Q: The target is an HTH arsR-type domain-containing protein, with this sequence: MYISNKIDLKGGKELIRDSVLKPDAATFQLFEKKFKALADEKRLYILHLVQKHDSVCVCDLAEMIDMPQSKLSYHLKQLLDAQFVTVEKKGTWNYYSINDEELNGVLSDQLCCLFRNEDKC

The starting minibinder is: SPWTEEEALELFNRLRRTLSRILERIFRNPGGPEMEELINQLKELGEAAALLEEDPAESRRILERLQ

A model of the two together, with the target as the first chain:
């Protein structure tokens, strides 16, 4: 998410708050979807597994968490629609990966390190 | 819109901070005794997010309870 505005130095500069994020209705609706996507214990674990394995298909994930593929696909759809994951077709299979930019946008620096299980975040 | 630009940003940032605090508690002790309550708090946070546009006063009240 990128907002970059040049400061207008003409006489109206107090009326310009261009250096801050300006959420609108569409932005709020997207973040509502993001918060709801994270409000499920199983879905948080799925997101963790996708991070841990870098790129993973639904069949491998289903084995890891003992979940029917149709139910797992529903959860992945929620994460995809919230933009926390991306999907790439590799041959005949769909592989899911973390969308780092979007996930970093909702996590604090401290939580990012905990979630990613890494020293550097 | 019932929001000033500054009020919208302030409430949005409160939602993000609240989300981060709840997630931190979950990830520090996954499967711990607080898990059910923390998931309920995430559900309430989702309700607050859903109300941002249509009932911001109620959204703020929910956030205050989660403090």
């Amino acid at each position: 998410m990128y907002i970059s505005n040049k400061i207008d130095l003409k006489g109206g500069k107090e009326l310009i708050r261009d250096s801050v994020l300006k959420p609108d209705a569409a932005t709020f609706q997207l973040f509502e979807k993001k918060f709801k996507a994270l409000a499920d214990e199983k879905r948080l674990y799925i997101l963790h597994l996708v991070q841990k394995h870098d790129s993973v298909c639904v069949c491998d994930l289903a084995e890891m968490i003992d979940m029917p593929q149709s139910k797992l696909s529903y959860h992945l759809k929620q994460l995809l629609d919230a933009q926390f994951v991306t999907v790439e077709k590799k041959g005949t299979w769909n592989y899911y990966s973390i969308n780092d930019e979007e996930l970093n946008g909702v996590l604090s620096d401290q939580l990012c390190c905990l979630f990613r299980n890494e020293d550097k975040c | 819109s019932p929001w000033t630009e500054e009020e919208a940003l302030e409430l949005f940032n409160r939602l993000r901070r609240t989300l981060s605090r709840i997630l931190e508690r979950i990830f520090r002790n996954p499967g711990g005794p607080e898990m059910e309550e923390l998931i309920n708090q995430l559900k309430e946070l989702g309700e607050a997010a859903a109300l941002l546009e249509e009932d911001p006063a109620e959204s703020r009240r929910i956030l205050e309870r989660l403090q």

A: Every structure and outcome here is a computed prediction, not a laboratory measurement.

Q: The first design changes binder Met35, which rests against target Glu41 from helix 2, to Phe. Is it a worse binder than the start, our initial reference?

A: Yes, it is predicted to bind worse, and it has no reliable pose. A rigid aromatic ring may suit this charged neighbor less well than flexible methionine does.

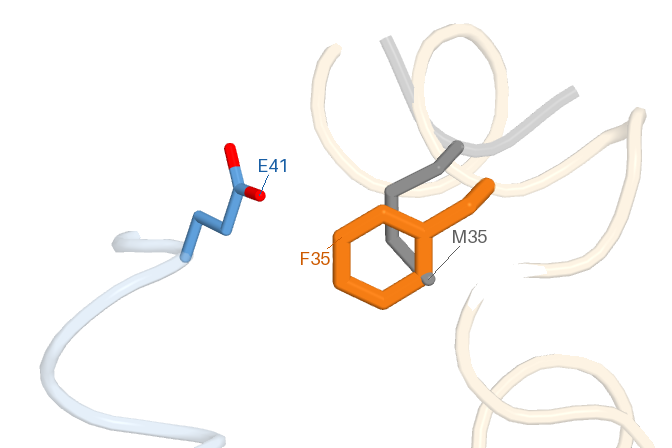
Met35 to Phe beside target Glu41, with the old side chain gray, the new one orange and target residues blue. Dashes in these pictures mark polar contacts in a single prediction; the text follows the consensus of the predictions, so the two can differ.

Q: Does Met35 to Arg, at that same contact with target Glu41, leave affinity intact?

A: Yes, predicted affinity is intact. Arg35 forms a salt bridge with Glu41, and binder Arg16 trades its hydrogen bond to target Gly105 for contact with Val106. Binder Ile26 and Ala49 lose touch with target Leu44 and Glu32, respectively, which may offset the new charge pair. Met35 stays.

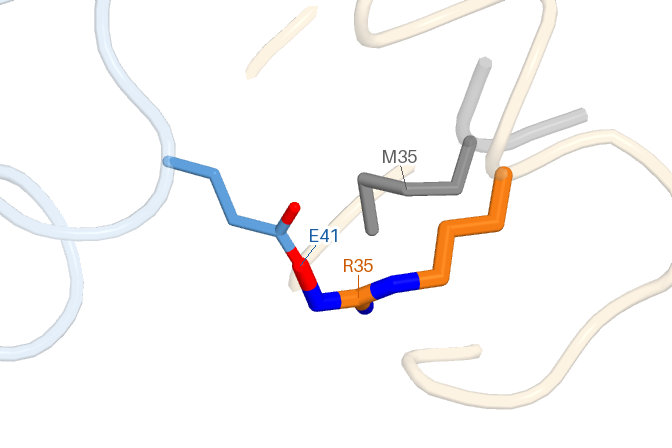
Met35 to Arg, shown with target Glu41.

Q: Binder Arg16, in helix 1, hydrogen-bonds to the backbone of target Gly105. How does Arg16 to Thr change binding?

A: It leaves predicted binding as is. The shorter threonine makes no lasting contact with the target, suggesting that the hydrogen bond contributes little. The reference is unchanged.

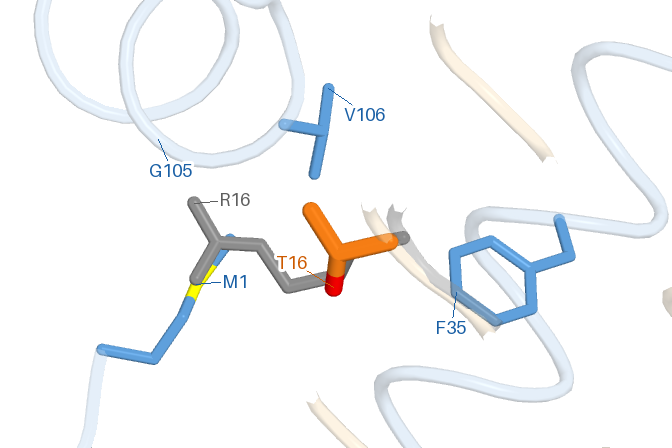
Arg16 to Thr, with target Met1, Phe35, Gly105 and Val106.

Q: Is the binder worse than the reference after Arg16 to Ala, which trims that Gly105 partner to a methyl group?

A: No, it is expected to bind about the same. Ala16 has no consistent partner and the pose shifts: binder Phe12 gains target Pro23, while binder Leu23 loses target Leu44. Arginine looks dispensable, though it stays.

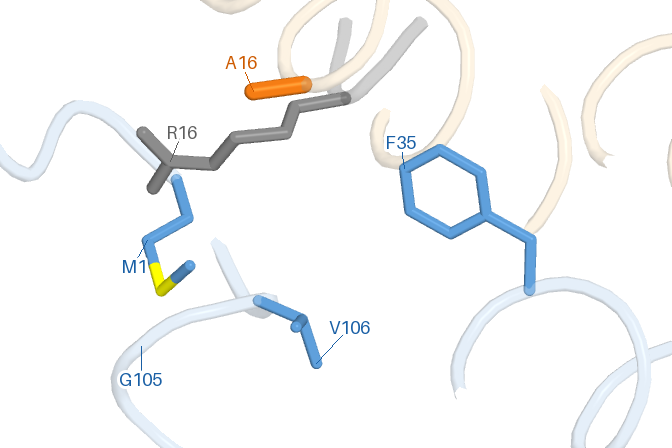
Arg16 to Ala, with target Met1, Phe35, Gly105 and Val106.

Q: Binder Leu42, in helix 2, sits against target Ala39. Does affinity survive Leu42 to Tyr?

A: No, predicted affinity drops, and the binder cannot be placed with confidence. The space beside Ala39 may be too tight for a large ring with a polar tip.

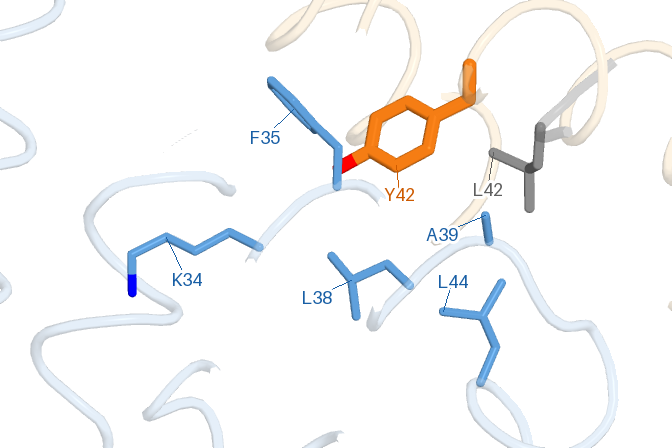
Leu42 to Tyr amid target Lys34, Phe35, Leu38, Ala39 and Leu44.

Q: Further along helix 2, binder Ala50 touches target Glu32. What does Ala50 to Leu do?

A: It erodes predicted binding and leaves the pose uncertain. Alanine probably lets the helix lie close to the target, where leucine would need more room.

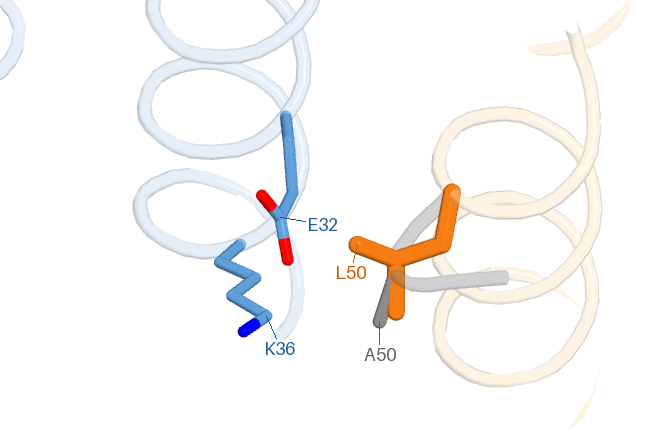
Ala50 to Leu, with target Glu32 and Lys36.

Q: Binder Ala8, in helix 1, only grazes target Pro23 and Phe28. Does Ala8 to Leu make a worse binder?

A: No, modelled binding is about the same. Leu8 merely brushes Phe28, so its extra bulk seems to add little packing. Binder Arg16 also loses its bond to target Gly105, and binder Ala49 its contact with target Glu32. Ala8 stays.

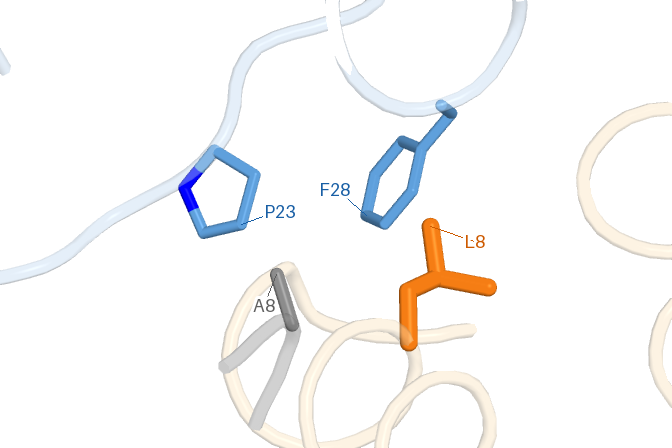
Ala8 to Leu, with target Pro23 and Phe28.

Q: Back at the binder leucine that meets target Ala39, does Leu42 to Glu preserve affinity?

A: No, computed affinity falls, with no dependable pose to inspect. Burying a charge against a nonpolar surface is a likely cost. Together with the tyrosine result, this suggests that both shape and hydrophobicity matter here.

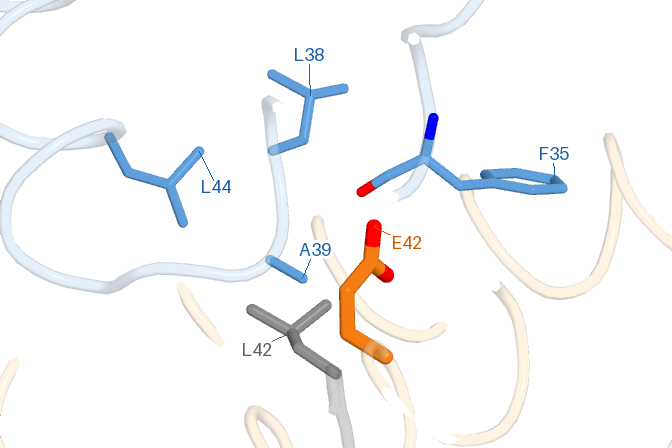
Leu42 to Glu amid target Phe35, Leu38, Ala39 and Leu44.

Q: Binder Arg28, in helix 1, leans on target Leu114. How does Arg28 to Lys affect binding?

A: Predicted binding holds steady, and the reference stands. Lys28 only skims Leu114, and binder Phe27 loses contact with target Leu44. Lysine keeps the positive charge, and the lost packing appears to matter little.

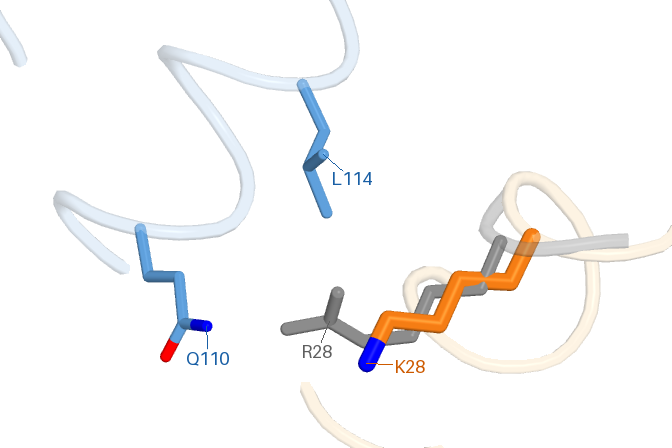
Arg28 to Lys, with target Gln110 and Leu114.

Q: Next door, binder Phe27 lies against target Leu44, Leu111 and Phe115. Is the design with Phe27 to Val worse than the reference?

A: No, it is predicted to bind about as well, and is not carried forward. Val27 keeps Leu111 and Phe115 and reaches target Leu114 in place of Leu44. This hydrophobic patch apparently does not require a ring.

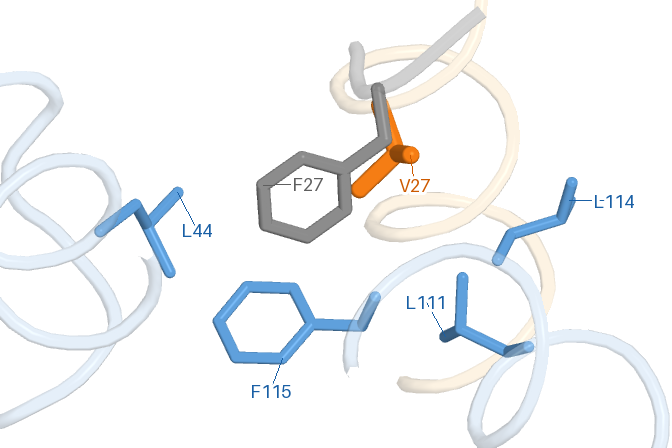
Phe27 to Val, with target Leu44, Leu111, Leu114 and Phe115.

Q: Binder Phe12, in helix 1, contacts target Phe31. Does Phe12 to Trp leave affinity intact?

A: Yes, modelled affinity is intact. Trp12 retains Phe31 and also reaches target Ile3 and Ile7. Those added contacts bring no evident benefit, so the reference is unchanged.

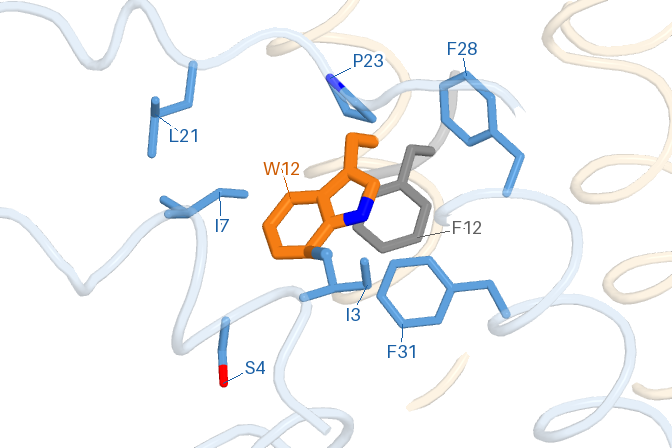
Phe12 to Trp, with target residues including Ile3, Ile7, Phe28 and Phe31.

Q: What is the effect of Ala50 to Ile, where the binder meets target Glu32?

A: It weakens predicted binding, and no trustworthy pose emerges. As with leucine, crowding is plausible. Isoleucine also branches near the backbone, which suits a helix less well than alanine does.

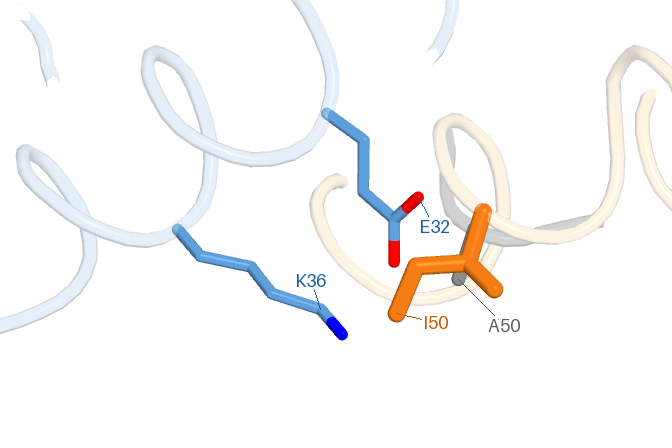
Ala50 to Ile, with the variant laid onto the earlier design's pose beside target Glu32 and Lys36.

Q: Binder Glu24, in helix 1, lightly touches target Gln110, Leu111 and Leu114. Is binding worse after Glu24 to Phe?

A: No, it is computed to be about the same. The ring settles against both leucines, a sensible hydrophobic match, but that packing seems to add little. The mutation is not kept.

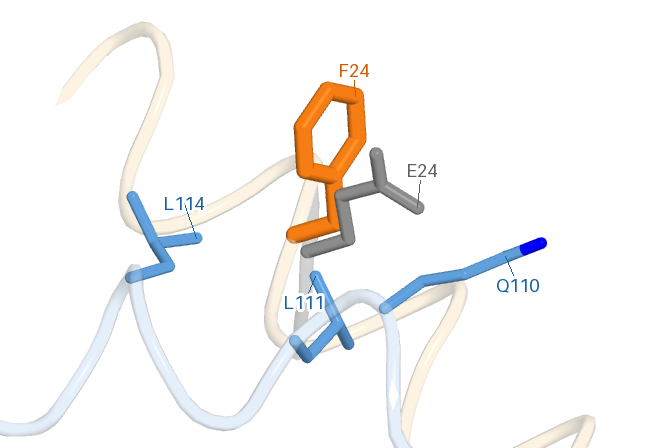
Glu24 to Phe, with target Gln110, Leu111 and Leu114.

Q: Does affinity hold with Glu24 to Met, beside those same target residues?

A: Yes, expected affinity holds. Met24 rests on target Gln110. With charged, aromatic and flexible nonpolar side chains faring alike, this position is probably peripheral. Glu24 stays.

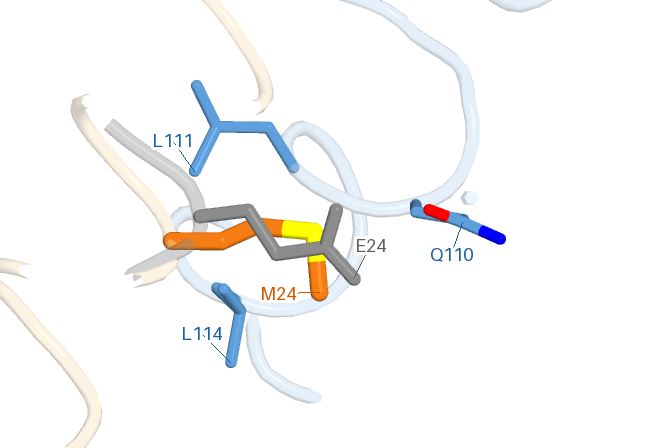
Glu24 to Met, with target Gln110, Leu111 and Leu114.

Q: Returning to the binder ring that contacts target Phe31, how does Phe12 to Leu change binding?

A: It boosts predicted binding, and this design becomes the reference. Leu12 nestles among target Leu21, Phe28 and Phe31. Binder Glu5 gains contact with target Pro23, and binder Arg16 with target Phe31. A compact, branched side chain may fit this hydrophobic cluster better than either phenylalanine or tryptophan.

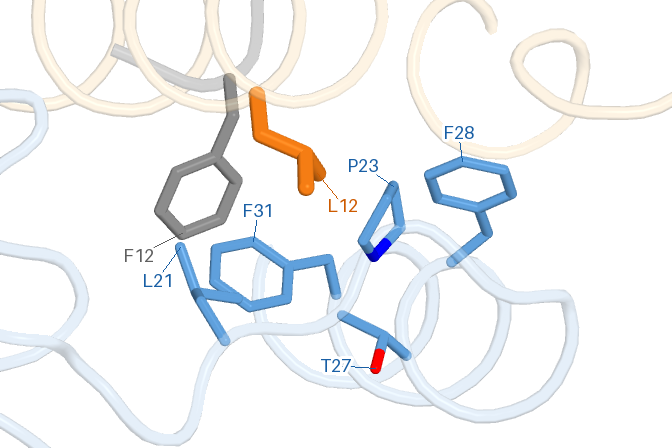
Phe12 to Leu amid target Leu21, Pro23, Thr27, Phe28 and Phe31.

Q: With Leu12 in place, binder Phe27 touches target Leu44 and Phe115. Does Phe27 to Tyr make a worse binder than this reference?

A: No, it is predicted to bind better, so Tyr27 joins Leu12 in the reference. Tyrosine adds a hydroxyl, yet it holds no steady contact with the target here, and binder Ala49 loses target Glu32. The contacts do not explain the gain.

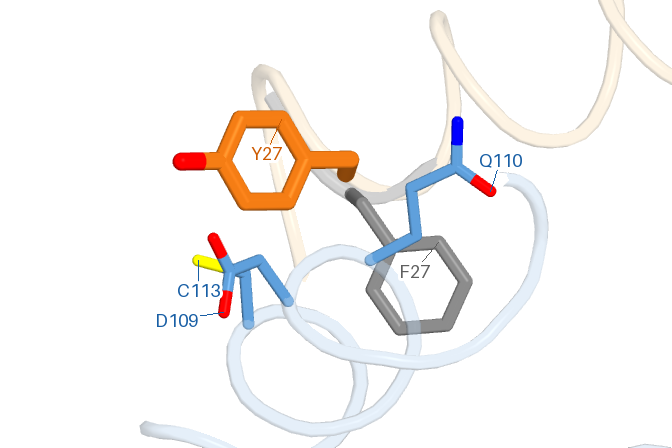
Phe27 to Tyr, with the old binder laid onto the new pose beside target Asp109, Gln110 and Cys113.

Q: Binder Pro30 lies in the loop between the helices, with no regular target partner. Does Pro30 to Ile leave affinity intact?

A: No, predicted affinity drops, so Pro30 stays. Ile30 just brushes target Tyr45, and binder Ala49 regains target Glu32, neither of which accounts for a loss. Proline's restricted backbone may help shape the turn.

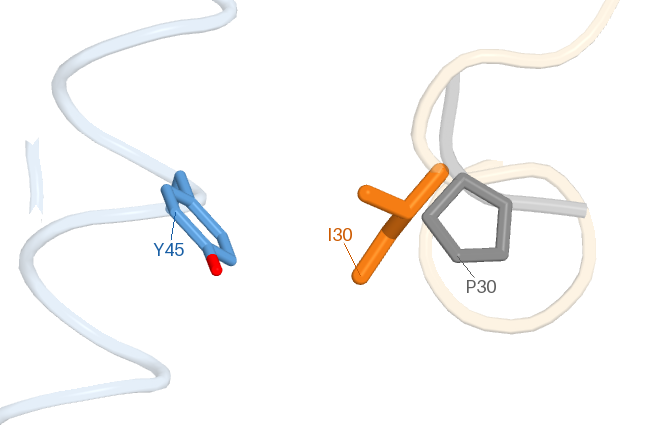
Pro30 to Ile, with the old binder laid onto the new pose beside target Tyr45.

Q: Binder Ser20, in helix 1, hydrogen-bonds to the backbone of target Ser108 in the starting design but has no stable contact in the current reference. What does Ser20 to Asn do?

A: It strengthens predicted binding and is kept. Asn20 hydrogen-bonds to the backbone of target Val106 and Ser108 and fits against Leu107, Ser108 and Leu111. Binder Ala49 recovers target Glu32, while binder Arg16 leaves target Phe31. Asparagine is longer than serine, and its amide can both donate and accept hydrogen bonds, which probably helps it span this stretch of backbone.

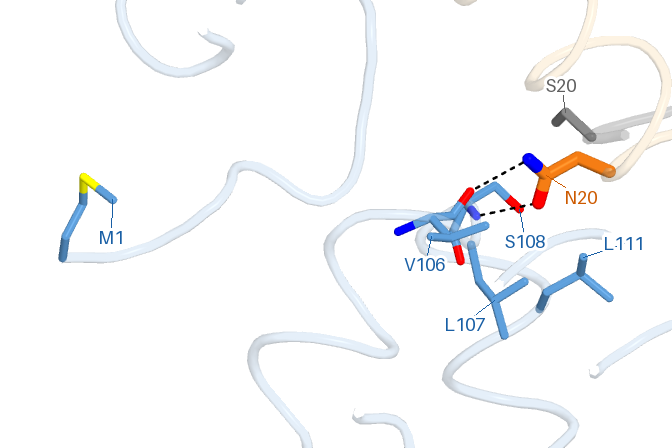
Ser20 to Asn, with target Met1, Val106, Leu107, Ser108 and Leu111.

Q: Which design ranks best overall?

A: The one combining Phe12 to Leu, Phe27 to Tyr and Ser20 to Asn. It is predicted to bind far better than the start, with a confidently modelled interface.

Its sequence is: SPWTEEEALELLNRLRRTLNRILERIYRNPGGPEMEELINQLKELGEAAALLEEDPAESRRILERLQ

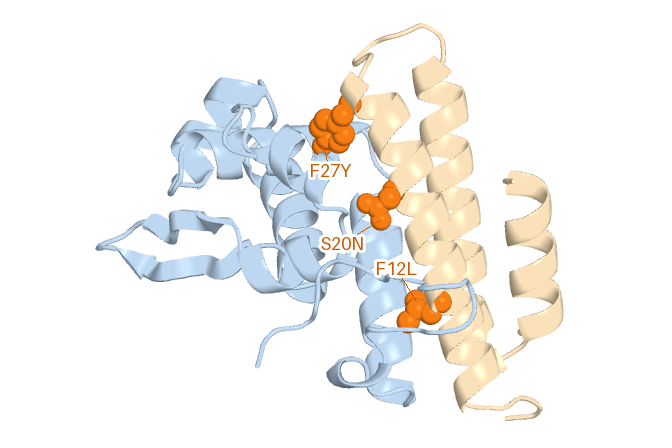
The whole final complex, with the target pale blue, the binder pale orange and side chains that differ from the start as orange spheres.

Q: What does this target want from a binder?

A: The predictions favor a hydrophobic face on two helices, with well-placed polar groups reaching the target's backbone. On helix 1, binder Leu12 meets target Phe28, Phe31 and Phe35 in the final complex, and leucine is preferred there over the larger rings. Binder Leu15 and Leu19 also cover target Phe35, while binder Leu23 and Ile26 cover target Leu44, though no mutation tests these positions.

Binder position 20 favors asparagine, bonded to the backbone of target Val106 and Ser108. Position 27 favors tyrosine, which in the final complex lies against target Leu44 and Phe115 and hydrogen-bonds to the Leu44 backbone. That bond is absent when the mutation first enters, so it is an uncertain explanation for the gain.

On helix 2, the predictions favor binder Leu42 against target Ala39, a small Ala50 against target Glu32, and a flexible methionine or arginine at position 35 beside target Glu41. They disfavor tyrosine or glutamate at 42, bulky branched side chains at 50, phenylalanine at 35 and isoleucine in place of the loop's Pro30. Binder positions 8, 16, 24 and 28 tolerate the substitutions tried, and extra contacts alone do not ensure better predicted binding.